Side-chain replacements in a nanobody against a bacterial DUF3768 protein

The site on this bacterial DUF3768 domain-containing protein posed a mixed chemical problem. Nonpolar side chains on helices lay beside a strand and among charged residues, so a binder had to cover greasy surface without leaving buried polar groups unpaired.

Target sequence: MESQSDDACLQSTQDRKLRIRELNDALRKGRGQGQLFVTPGVIDLANGALPDIVVMVSEFDEFTEENDPHGEHDFGAFTYRGEKLFWKIDYYDRSLQAGSDDPADDAVTMRVLTIMLAREY

Starting nanobody: AVQLQASGGGFVQPGGSLRLSCAASGFTTPPDAIGWFRQAPGKEREFVSYIESSGGKTYYEDSVKGRFTISRDNSKNTVYLQMNSLRAEDTATYYCAAFALDYTTGRLTTYWGQGTQVTVSS

All structures and binding changes here were computed, not measured in the lab. Residues are numbered sequentially along each chain, not by an antibody scheme. Each trial was made on, and compared with, the best design so far, called the template.

1. D32E changed a CDR1 residue with no steady target contact, and E52S a CDR2 residue that grazed target Gly48 and Ala49. The pair appeared beneficial to predicted binding and entered the template. Glu32 made no steady contact and Ser52 only brushed Gly48, while binder Tyr50 gained a hydrogen bond to target Asp52 and binder Glu44 lost its salt bridge to target Lys29. Neither replacement could be credited alone.

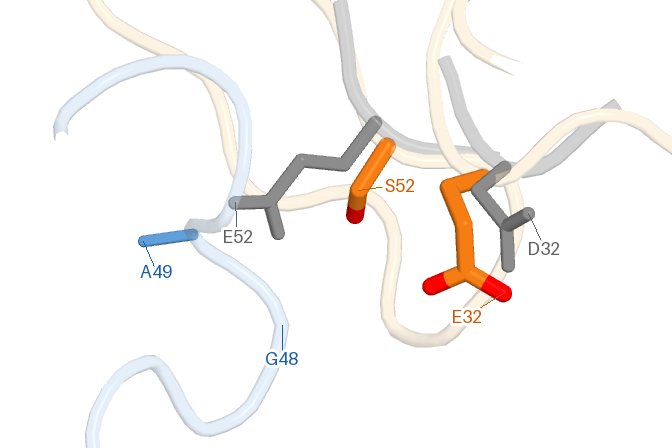
D32E and E52S near target Gly48 and Ala49, with old side chains gray, new ones orange and target residues blue. Dashes in these pictures mark polar contacts in a single prediction; some don't hold up in repeat predictions, and the text doesn't count them.

2. Y103L and T105F altered CDR3, where Tyr103 rested on target Ile43 and Thr105 skimmed target Phe37. Under these replacements, the predicted interface became far weaker, and the template was kept. The variant could not be placed reliably, so its contacts offered no explanation.

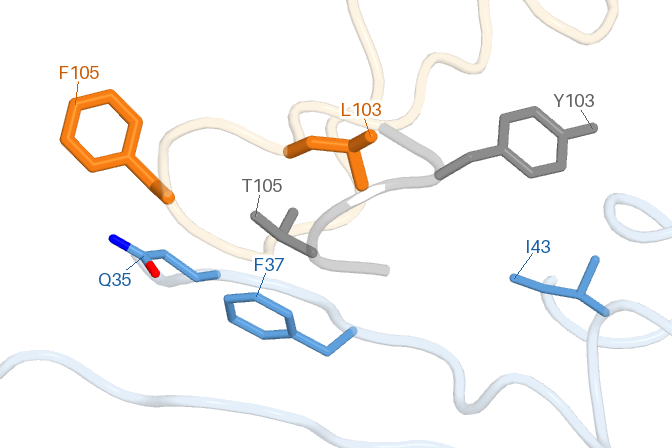
Y103L and T105F laid onto the template's pose, with target Gln35, Phe37 and Ile43.

3. R107H replaced a CDR3 arginine lying against target Gln35 and Phe37. Once it was in the sequence, predicted affinity was essentially unchanged, and the template stayed. His107 kept only the Phe37 contact, while binder Glu44 regained its salt bridge to target Lys29. The Gln35 contact seemed dispensable.

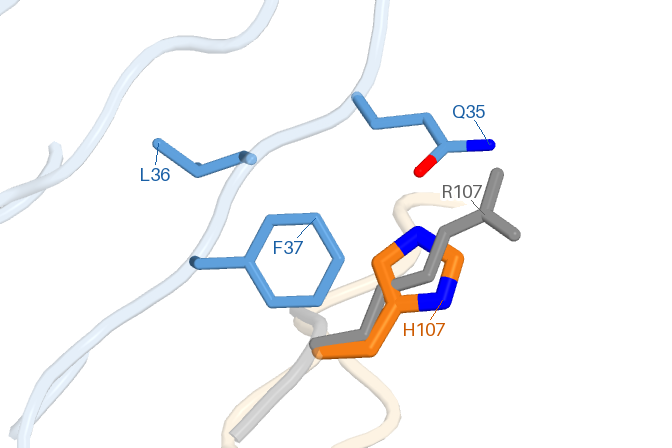
R107H beside target Gln35, Leu36 and Phe37.

4. R107E reversed the charge beside target Gln35 and Phe37, and L108W enlarged the next CDR3 residue, which touched target Leu36 and shared a backbone hydrogen bond with it. The pair appeared severely detrimental to predicted binding and was dropped. No trustworthy pose emerged. The bulky indole may have disrupted the backbone pairing, but the new charge could also have been responsible.

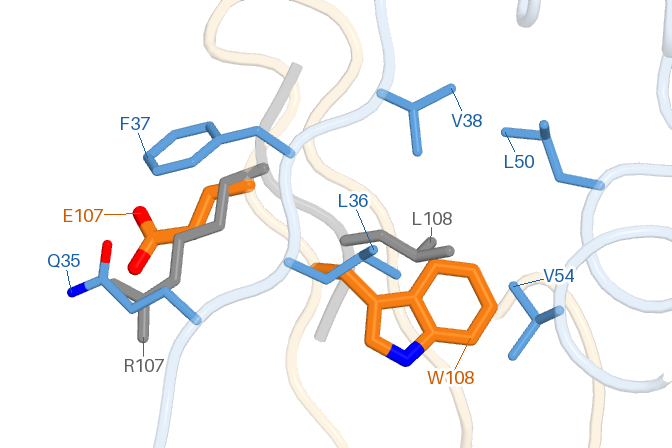
R107E and L108W with target Gln35 through Val38, Leu50 and Val54.

5. G106L added a side chain to a CDR3 glycine whose backbone hydrogen-bonded to that of target Val38. Under G106L, the modelled interface became stronger, and the variant became the template. Leu106 kept the bond and reached target Pro40, probably burying nonpolar surface that glycine could not cover. Elsewhere, binder Tyr59 met target Asp52, while binder Leu101 and Tyr103 lost contact with target Leu50 and Ile43, respectively.

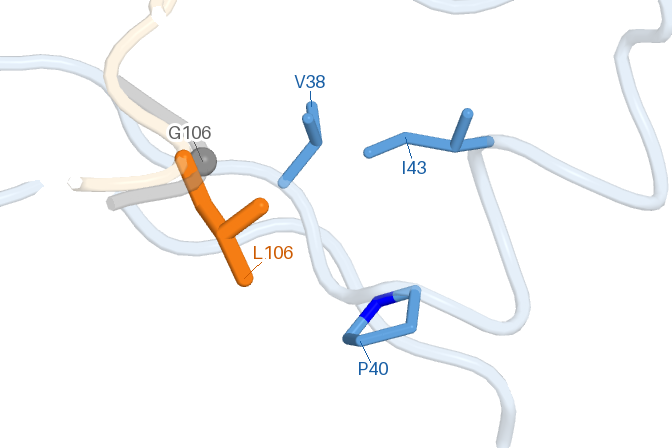
G106L with target Val38, Pro40 and Ile43.

6. S52G removed the CDR2 side chain that brushed target Gly48. With it in the sequence, expected affinity was about the same, and serine stayed. Gly52 had no steady contact, suggesting that the light touch had contributed little.

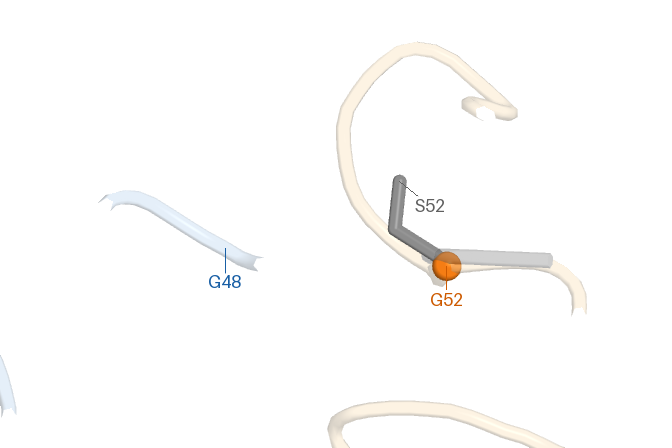
S52G near target Gly48.

7. R107Q put a neutral amide in place of the CDR3 arginine on target Gln35 and Phe37. It appeared inconsequential for predicted binding and was not carried forward. Like histidine, glutamine retained only Phe37, so a positive charge was probably unnecessary here.

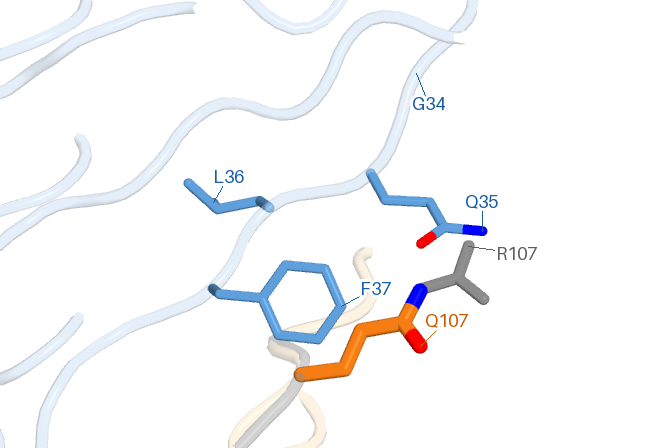
R107Q beside target Gly34 through Phe37.

8. S52D introduced an acid where the CDR2 serine grazed target Gly48. Under S52D, the computed interface became neither stronger nor weaker, and the template stood. The aspartate also just skimmed Gly48. Serine, glycine and aspartate were thus interchangeable, presumably because this position lay at the rim.

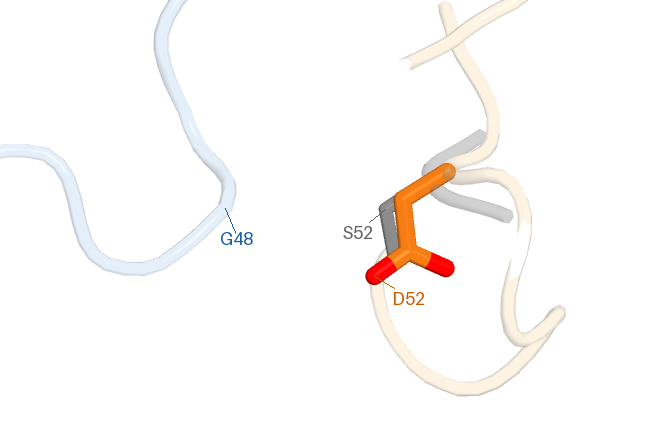
S52D near target Gly48.

9. Y59W enlarged a CDR2 residue touching target Ala49 and Asp52, while R107H again replaced the arginine on target Gln35 and Phe37. Once both were present, predicted affinity was lower, and neither was kept. His107 held both contacts, and Trp59 added target Pro51 and a hydrogen bond to Asp52, but binder Tyr50 lost its hold on Asp52. Since R107H had been neutral on an earlier template, tryptophan was the likelier cause, despite its extra contacts.

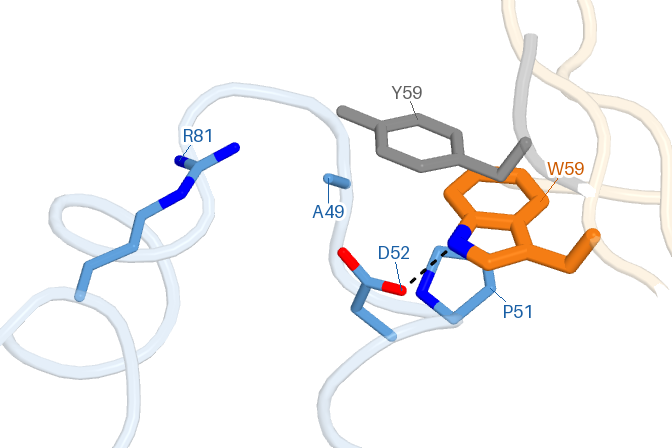
Y59W with target Ala49, Pro51, Asp52 and Arg81.

10. Y50P replaced a CDR2 tyrosine that lay against target Pro51 and hydrogen-bonded to target Asp52, and T105S trimmed the CDR3 residue grazing target Phe37. The pair appeared detrimental to predicted binding and was set aside. Ser105 still grazed Phe37, whereas Pro50 kept only Pro51, and binder Tyr59 also left Asp52. Those losses, or proline's constraint on the backbone, plausibly mattered, though neither replacement was tested alone.

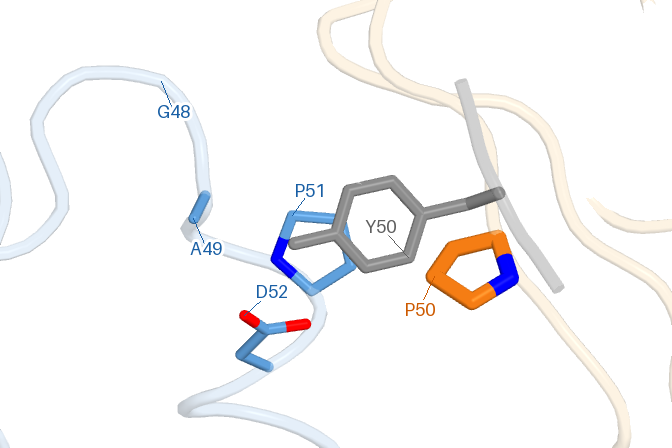
Y50P with target Gly48, Ala49, Pro51 and Asp52.

11. F99L exchanged a CDR3 ring resting on target Pro51 for a smaller, branched side chain. Under F99L, the predicted interface became far stronger, giving a new template. Leu99 contacted target Val54 instead. Binder Glu32 settled against target Leu50 and Pro51, and binder Glu44 against target Arg31, while binder Tyr50 left Pro51 and Asp52. Removing the ring probably let the nanobody seat differently.

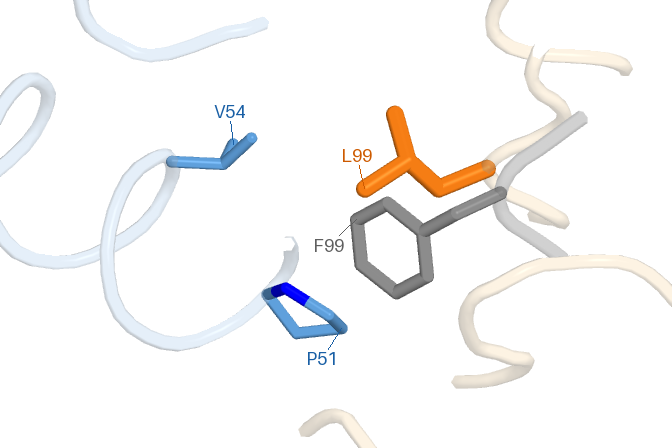
F99L with target Pro51 and Val54.

12. S54A removed the hydroxyl from a CDR2 serine lying against target Gly48. Once it was in place, computed affinity was much the same, and the template was retained. Ala54 kept the contact, which apparently did not need the hydroxyl.

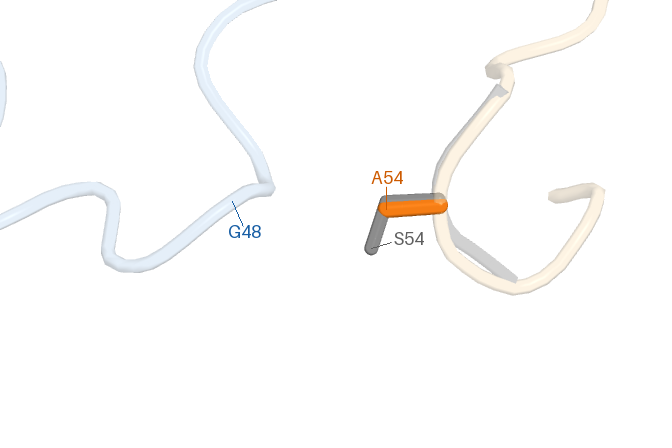
S54A beside target Gly48.

13. K57H replaced a CDR2 lysine that formed a salt bridge with target Asp52. It appeared strongly detrimental to predicted binding, so lysine stayed. His57 made no steady contact, and binder Glu32 and Tyr59 lost target Pro51, although binder Tyr50 returned to Pro51 and Asp52. Shorter and mostly uncharged, histidine probably could not sustain the ion pair.

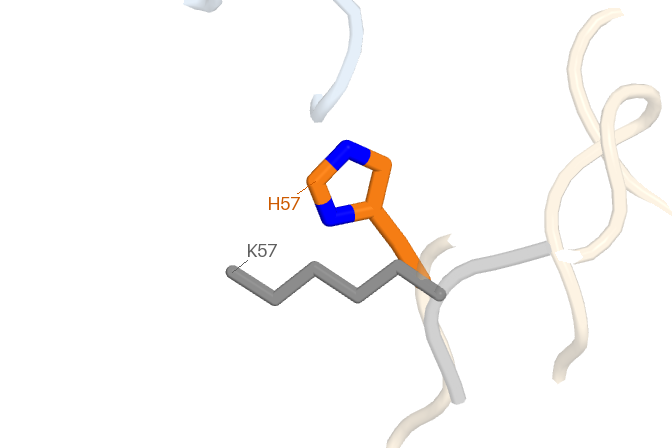
K57H, with the template laid onto the variant's pose.

14. A33I enlarged a CDR1 alanine touching target Pro51, and S54Y the CDR2 serine touching target Gly48. Under the pair, the modelled interface became far weaker, and both were discarded. Each new residue kept its partner, but binder Glu32 lost Pro51 and binder Glu44 no longer nestled against target Arg31. Added bulk at either position may have pushed the surfaces apart.

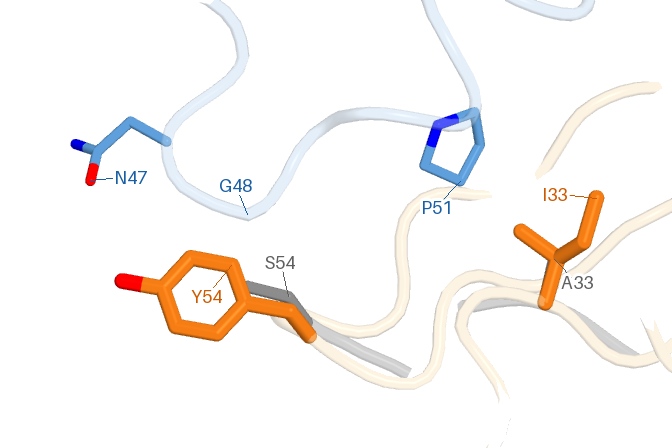
A33I and S54Y with target Asn47, Gly48 and Pro51.

15. Y59D replaced the CDR2 tyrosine that by now covered target Pro51, Asp52 and Val55 and hydrogen-bonded to Asp52, while L99V shortened the CDR3 leucine on target Val54. Once both were in the sequence, predicted affinity was far lower, and the template stood. Binder Asp59 sat near the like charge of target Asp52, and Val99 had no steady contact. Repulsion and lost nonpolar contact were both plausible causes and could not be separated.

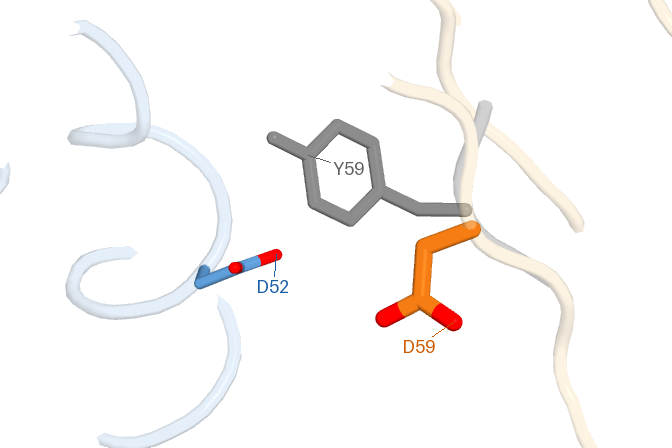
Y59D near target Asp52, with the template laid onto the variant's pose.

The best design of the series carried D32E, E52S, F99L and G106L. Its interface was modelled with confidence, and its predicted binding was far better than that of the start.

Final nanobody: AVQLQASGGGFVQPGGSLRLSCAASGFTTPPEAIGWFRQAPGKEREFVSYISSSGGKTYYEDSVKGRFTISRDNSKNTVYLQMNSLRAEDTATYYCAALALDYTTLRLTTYWGQGTQVTVSS

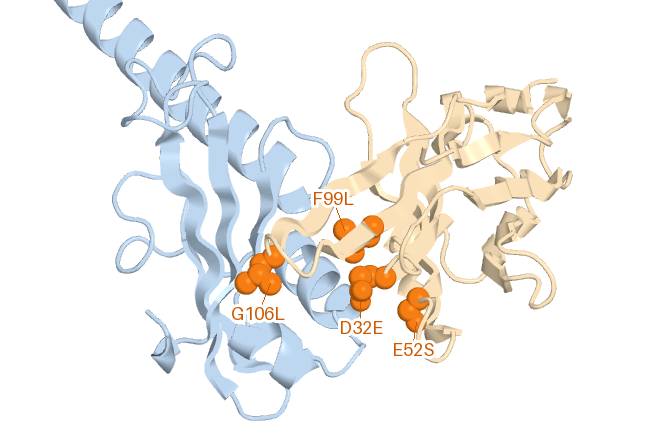
The final complex, with the target pale blue, the binder pale orange and the side chains changed by D32E, E52S, F99L and G106L as orange spheres.

Against this target, the predictions favored a CDR3 whose backbone paired with target Val38 and Leu36 through positions 106 and 108, with leucines at both covering nearby nonpolar surface. They also favored medium-sized aliphatic side chains on the helices, with binder Leu99 on target Val54 and binder Leu101 on target Ile43. Around target Pro51 and Asp52, the preferred arrangement had binder Glu32 and a small Ala33 against the proline, a positive Lys57 paired with the acid, and Tyr59 supplying both a ring and hydrogen bonds.

Binder positions 52 and 107 tolerated several side chains, and 54 accepted alanine. The predictions disfavored phenylalanine at 99 and loss of the lysine at 57. On the less certain evidence of paired replacements, they also argued against added bulk at 33, 54, 105 or 108, acids at 59 or 107, tryptophan at 59, proline at 50, valine at 99 and leucine at 103.